Substitutions in a nanobody against a DUF4158 domain-containing protein

The target is a DUF4158 domain-containing protein from Alphaproteobacteria: MTELIPEEIETLRMVAGQVPRRTGVVQMICLMQLTAFGFCTPEEPPRLTPLGVEQLEASTGTVDFLSRRQS

The starting nanobody, numbered sequentially along its chain, is: EVQLVESGGGLVQPGGSLTLSCAASGFTSPILFAAWYRQAPGKKRELVAGVNAGGTADYMDSVKGRFTISRDNAKNSVYLQMNSLRAEDTAVYYCAAVAPNRYGRPEKYWGQGTLVTVSS

Modelled complex:
């Protein structure tokens, strides 16, 4: 699990369609970082990868049924 | 051992300039994304500027036109040129980088921070 700041988490939620799209420069910088992590695809519009879905769930307080004690 | 070490902070008058450096060591793969953050006393850490592997850079609105982020892949270093400094730029500045770890998985690394004080 990667620790993300709130703006980075919000950007993941935006890519997932959970919150309205924003075009602010902070979101653009956050998107570059999320793409570098492999959480988002580089295309326009970006989409979540499977890793991105897992990170979003971990960052938003999701249930960790399968990820608990895996490592 | 992987480390990010910031330098270049200090005391400067308003309108002055500083160059912050972030030296990366121990990385076996290129940095995929680098950014500068800052944290003023009593405030949350905020994103200042970022640059990806392809050299695309962007900045928070309050520093755009005054700050320039750059990187030198040969030296594995990241820089923040700060011009026209203002009192509100006073903060501890942190370098962060996303790079593949030993297993090829991207990880985020942080420096220790360097203090910039802008005082008239």
């Amino acid at each position: 699990m990667t620790e993300l700041i709130p703006e980075e988490i919000e950007t993941l939620r935006m890519v997932a369609g959970q919150v309205p799209r924003r075009t602010g420069v902070v979101q653009m910088i956050c998107l570059m970082q999320l793409t570098a992590f492999g959480f988002c695809t580089p295309e326009e519009p970006p989409r979540l990868t499977p890793l991105g879905v897992e990170q979003l769930e971990a960052s938003t307080g999701t249930v960790d049924f399968l990820s608990r004690r895996q490592s | 051992e992987v480390q990010l070490v910031e330098s270049g902070g200090g005391l400067v008058q308003p309108g002055g300039s500083l160059t912050l450096s972030c030296a990366a060591s121990g990385f076996t793969s290129p940095i995929l994304f680098a950014a500068w953050y800052r944290q003023a006393p009593g405030k949350k850490r905020e994103l200042v500027a970022g640059v990806n592997a392809g050299g695309t850079a962007d900045y928070m609105d309050s520093v755009k036109g005054r700050f320039t982020i750059s990187r030198d892949n040969a030296k594995n270093s990241v820089y923040l040129q700060m011009n026209s400094l203002r009192a509100e730029d006073t903060a501890v500045y942190y370098c962060a980088a996303v790079a593949p770890n030993r297993y090829g998985r991207p990880e985020k690394y942080w420096g220790q921070g360097t203090l910039v004080t802008v005082s008239s």

All structures and binding outcomes here are computed predictions, not measurements.

1. Problem: What does K108->R in the binder's CDR3 do to the starting design? Solution: Predicted affinity increases, and this variant becomes the reference. Like lysine, arginine forms a salt bridge with target E8, hydrogen-bonds to Q33 and rests against F37. It adds a hydrogen bond to the target's E3 backbone and packing against Q33, while binder K44 gains a salt bridge with target E7. The broader guanidinium group probably reaches more partners while keeping the charge.

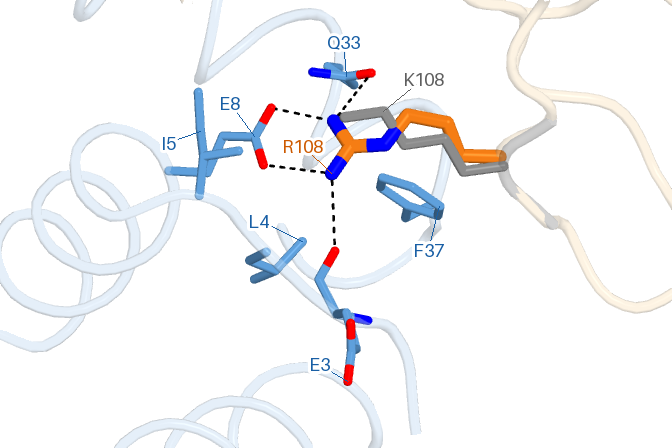
K108->R, with the old side chain gray, the new one orange, and target residues including E3, E8, Q33 and F37 blue. These views use one predicted model apiece and draw its polar contacts as dashes; the text counts only contacts that most of the models share.

2. Problem: How does R108->W fare at the same position? Solution: Predicted affinity decreases sharply. The variant has no reliable modelled placement, so its contacts are unknown. Tryptophan could in principle stack on target F37, but it cannot replace arginine's salt bridge with E8, a likely cause of the loss.

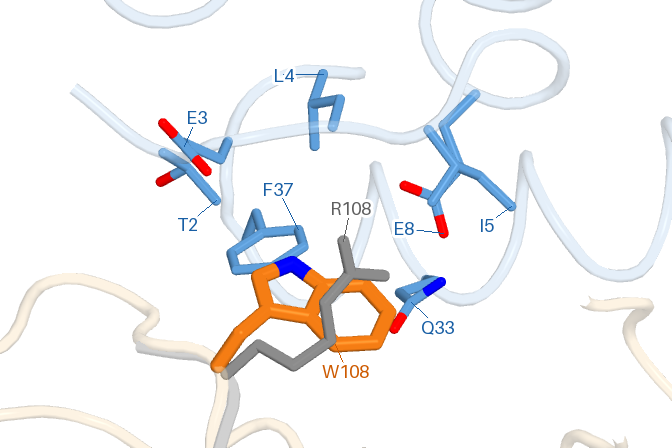
R108->W laid onto the reference pose, near target E3, E8, Q33 and F37.

3. Problem: What follows from the aliphatic substitution R108->L? Solution: There is a large decrease in predicted affinity, and no dependable pose emerges. Leucine's side chain can make none of arginine's polar bonds to target E3, E8 and Q33, which suggests that hydrophobic surface alone is insufficient here.

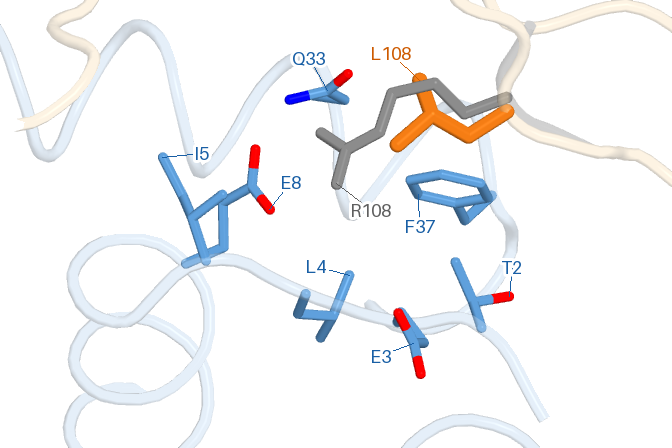
R108->L overlaid on the reference pose, with target E3, E8, Q33 and F37.

4. Problem: In the binder's CDR2, what is the effect of N52->W? Solution: Predicted affinity decreases greatly, so N52 stays. Asparagine lies against target M32, whereas the tryptophan variant cannot be placed with confidence. The indole may be too bulky to fit beside this target helix.

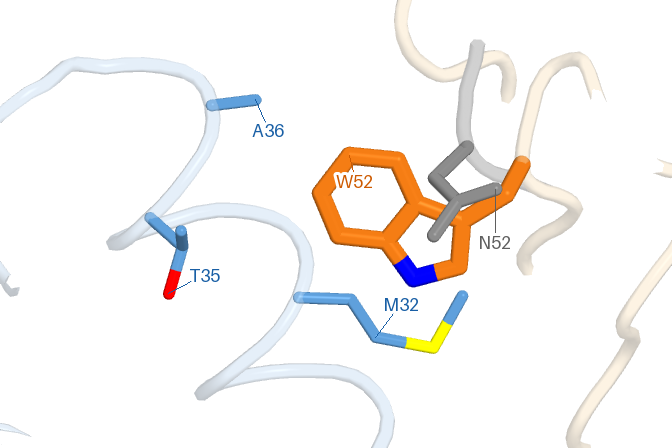
N52->W beside target M32, T35 and A36.

5. Problem: What happens when F33->Y adds a hydroxyl in the binder's CDR1? Solution: Predicted affinity decreases, and phenylalanine is retained. Tyrosine keeps the packing against target M32 and Q33, reaches A36 and hydrogen-bonds to the I29 backbone. Elsewhere, binder M60 meets target I29, but binder K44 loses its salt bridge with target E7. That loss, or the cost of burying a hydroxyl, may outweigh the added contacts.

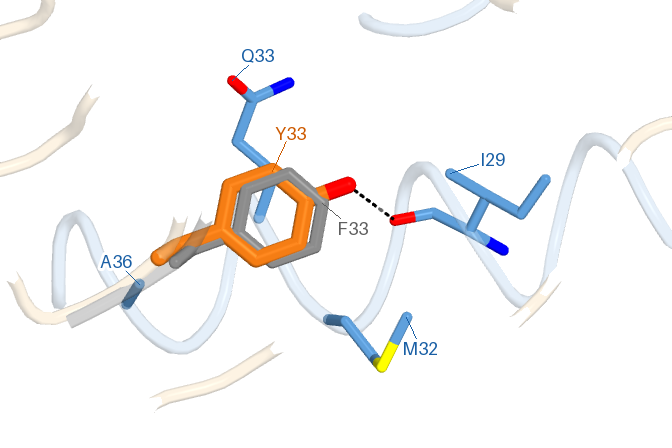
F33->Y among target I29, M32, Q33 and A36.

6. Problem: How does the binder respond to G50->Y in CDR2? Solution: Its predicted affinity decreases steeply. Glycine only grazes target I29 and M32, and tyrosine leaves the binding arrangement uncertain. Slight contact need not mean spare room: the absence of a side chain may be what lets the target helix approach.

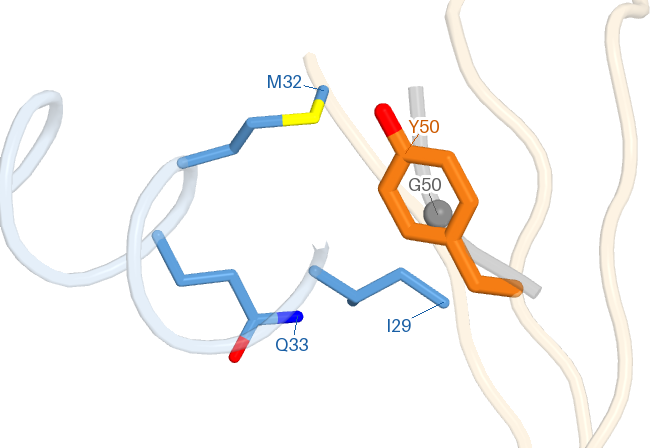
G50->Y with target I29, M32 and Q33.

7. Problem: What does the small, polar substitution R108->T do in CDR3? Solution: It brings a large decrease in predicted affinity, with no trustworthy pose. Threonine can form hydrogen bonds, but it is uncharged and probably too short to span target E3, E8 and Q33 as arginine does.

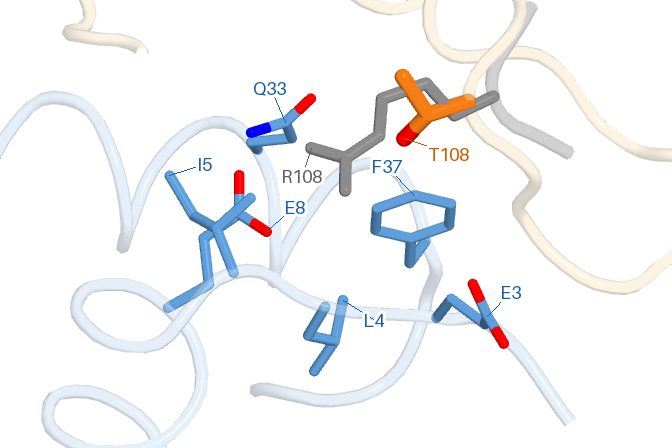
R108->T set onto the reference pose, near target E3, E8, Q33 and F37.

8. Problem: How does G50->H in CDR2 compare with the reference? Solution: Predicted affinity decreases by a wide margin. Histidine presses against target I29, which glycine only skims, and binder K44 picks up target P6. However, binder F33 loses its packing with target M32, binder Y37 its hydrogen bond to target E8, and binder K44 its salt bridge with target E7. The ring appears to win a local contact by disturbing the wider interface.

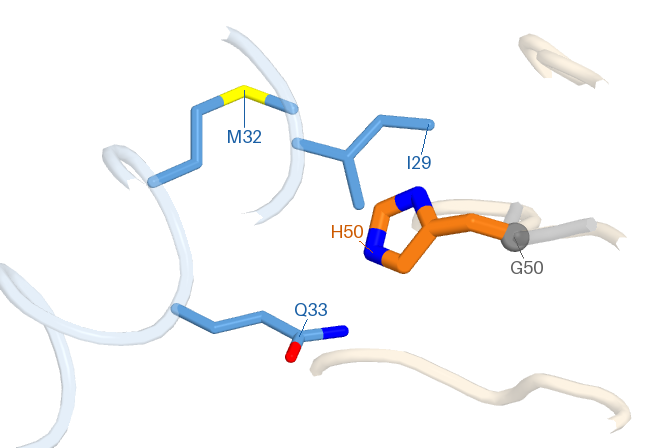
G50->H with the earlier binder laid onto the new pose, beside target I29, M32 and Q33.

9. Problem: What is the result of R108->H in CDR3? Solution: Predicted affinity decreases, and the binder adopts a different pose. Histidine hydrogen-bonds to target Q33 and lies against I29 and Q33, but lacks arginine's contacts with E3, E8 and F37. Being shorter and mostly neutral, it is presumably a poor partner for the glutamate at target position 8.

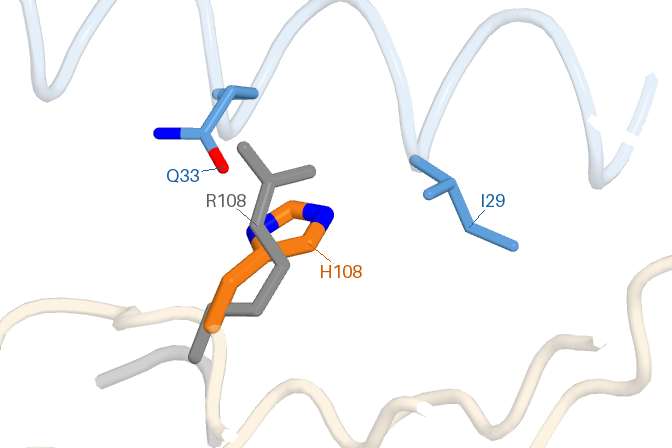
R108->H with the earlier binder overlaid on the new pose, near target I29 and Q33.

10. Problem: What comes of placing an amide there with R108->N? Solution: A steep decrease in predicted affinity follows, and the complex has no well-defined arrangement. Asparagine offers hydrogen-bonding groups, but arginine's links to target E3, E8 and Q33 seem to require length and charge as well.

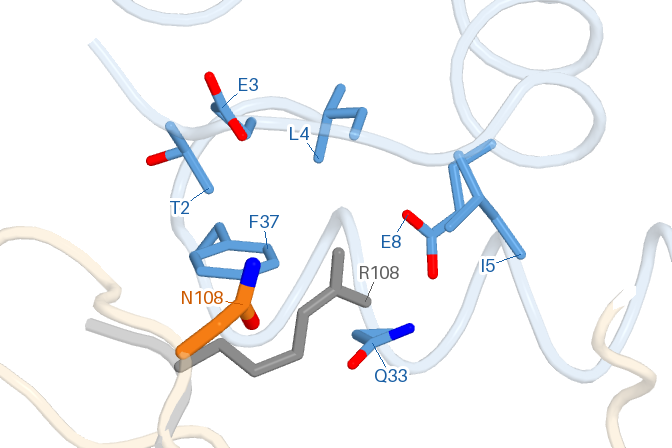
R108->N placed on the reference pose, with target E3, E8, Q33 and F37.

11. Problem: Nearby in CDR3, what does P106->K do? Solution: Predicted affinity increases, and K106 joins R108 in the new reference. Both proline and lysine rest against target F37, and the only other contact change is that binder R108 stops packing against target Q33. The contacts therefore do not explain the gain. Greater loop freedom or the added positive charge might contribute.

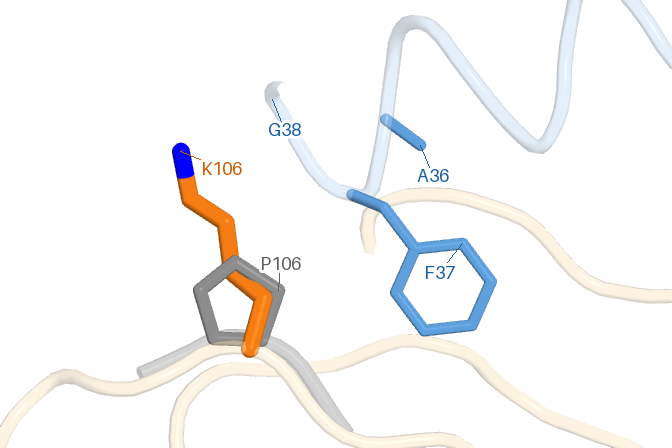
P106->K beside target A36, F37 and G38.

12. Problem: Where does K106->W take the design? Solution: Predicted affinity decreases strongly, so lysine remains. Its flexible chain lies against target F37, whereas no convincing pose is found with tryptophan. Since both proline and lysine are accommodated, excess bulk is a likelier cause than lost charge alone.

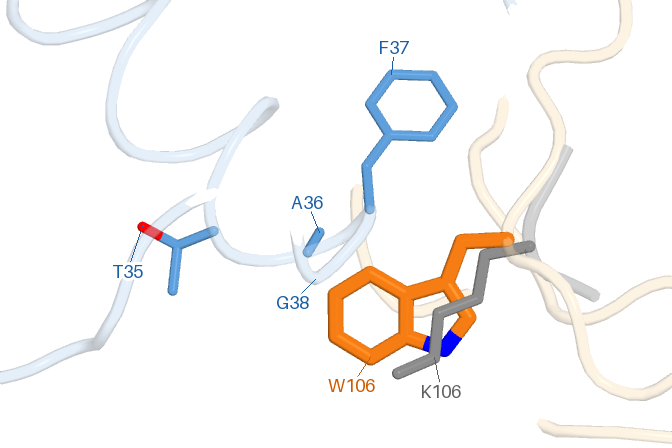
K106->W laid onto the reference pose, near target T35, A36, F37 and G38.

13. Problem: In the binder's CDR1, how does L32->Y fare? Solution: The trial gives a decrease in predicted affinity, and leucine is kept. Each side chain makes only glancing contact with target A36, so the larger ring adds no packing. The contacts offer no clear reason for the loss.

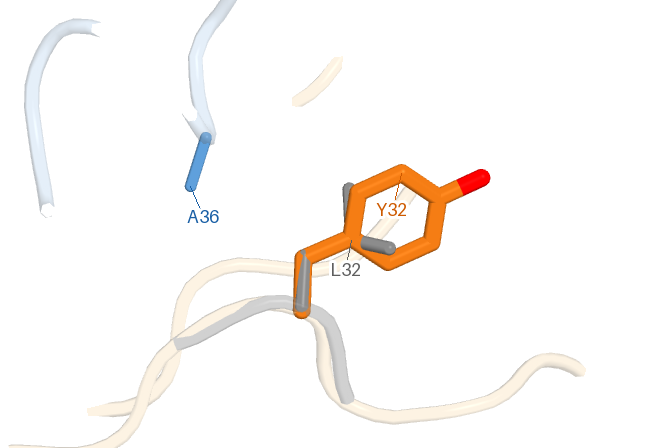
L32->Y next to target A36.

14. Problem: With K106 in place, what is the effect of R108->Y in the binder? Solution: Predicted affinity decreases sharply, and the variant cannot be positioned reliably. Tyrosine could in principle hydrogen-bond to target Q33 and meet F37, as arginine does, but has no positive charge for E8. This again points to a need for a long, basic side chain.

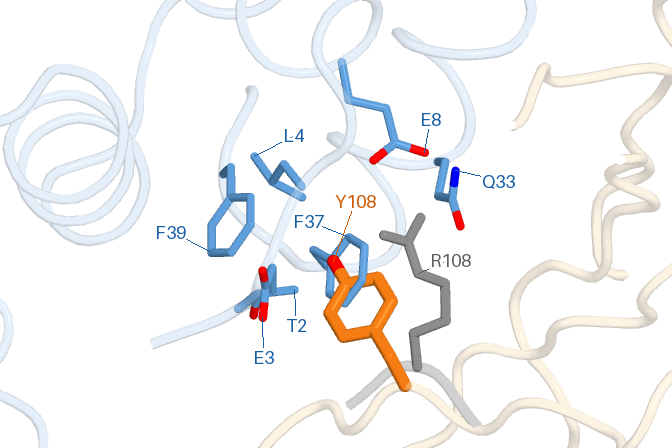
R108->Y superimposed on the reference pose, with target E3, E8, Q33 and F37.

15. Problem: What happens when Y59->E puts an acid in the binder's CDR2? Solution: Predicted affinity increases, and E59 is carried into the reference. Tyrosine only brushes target I29, and glutamate only brushes V25 and I29. The packing changes lie elsewhere: binder L32 gains target A36, binder F33 gains target I29 and binder D58 gains target V25, while binder L47 loses target C30. The benefit may thus be indirect, with the binder settling more closely along the helix.

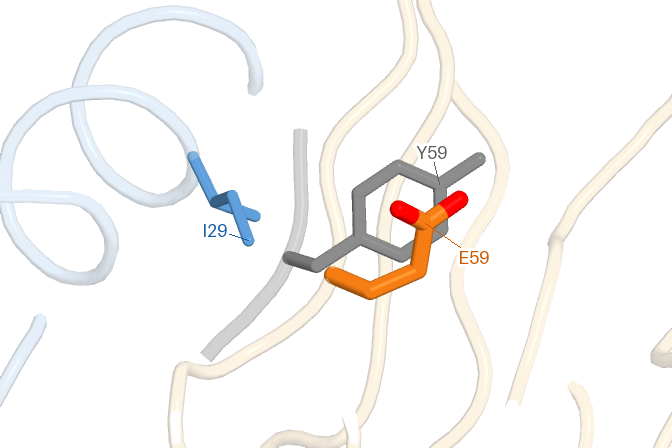
Y59->E near target I29.

16. Problem: How does G50->F in CDR2 affect this reference? Solution: Predicted affinity decreases greatly. Glycine's faint contacts with target I29 and M32 give way to a complex too uncertain to interpret. As with tyrosine and histidine, the ring probably crowds the target helix.

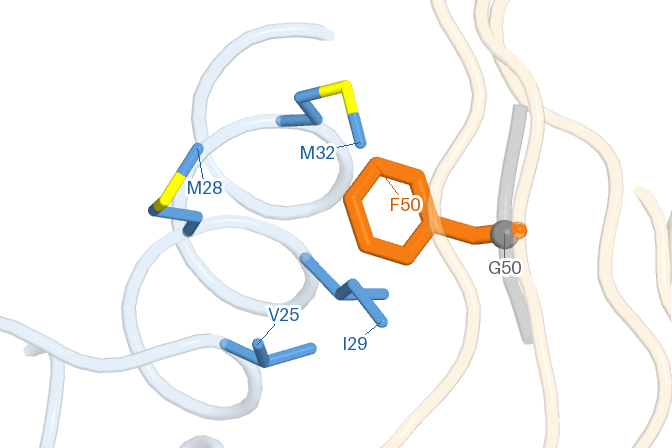
G50->F overlaid on the reference pose, beside target V25, M28, I29 and M32.

17. Problem: What does the isomeric substitution L32->I do in the binder's CDR1? Solution: Predicted affinity is essentially unchanged, and the reference keeps leucine. Both residues sit against target A36, suggesting that this small hydrophobic contact tolerates either branching pattern.

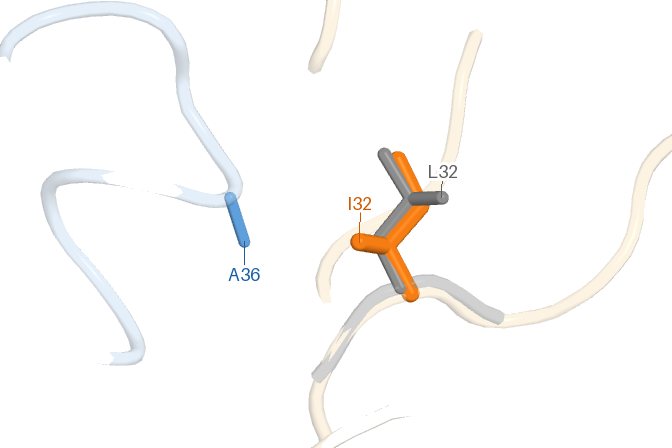
L32->I beside target A36.

The best design combines K108->R, P106->K and Y59->E, with a confidently modelled interface and a large increase in predicted affinity over the start. Its sequence is: EVQLVESGGGLVQPGGSLTLSCAASGFTSPILFAAWYRQAPGKKRELVAGVNAGGTADEMDSVKGRFTISRDNAKNSVYLQMNSLRAEDTAVYYCAAVAPNRYGRKERYWGQGTLVTVSS

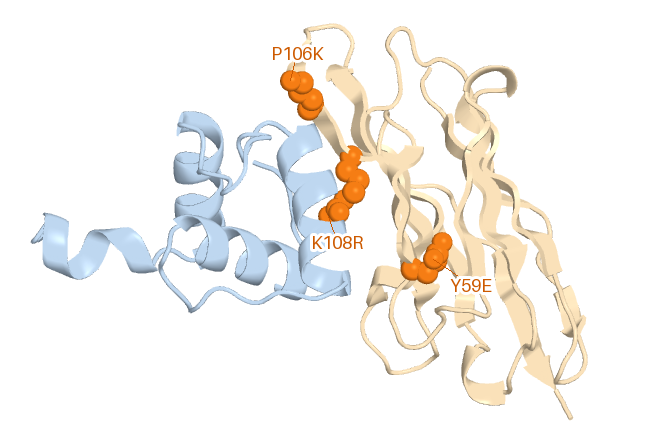
The final complex, with the target pale blue, the binder pale orange, and the substituted side chains E59, K106 and R108 as orange spheres.

The predictions favor a binder that covers the target's largely hydrophobic helical face from V25 to F37 while supplying polar partners for E8 and Q33. At binder position 108 they favor a long, positive side chain, best of all arginine, which links those two target residues with the E3 backbone and F37. Binder Y37, which no trial alters, also hydrogen-bonds to target E8 and Q33.

Along the helix, the preferred binder residues are phenylalanine at 33, leucine or isoleucine at 32, glycine at 50 and the compact asparagine at 52, with L47, T56, D58, M60 and V98 completing the modelled packing. Lysine at 106 and glutamate at 59 are also favored, for less certain reasons. The predictions argue against uncharged residues at binder position 108, rings at 50, tryptophan at 52 or 106, and tyrosine at 32 or 33. Although this target face is hydrophobic, every aromatic residue introduced decreases predicted affinity.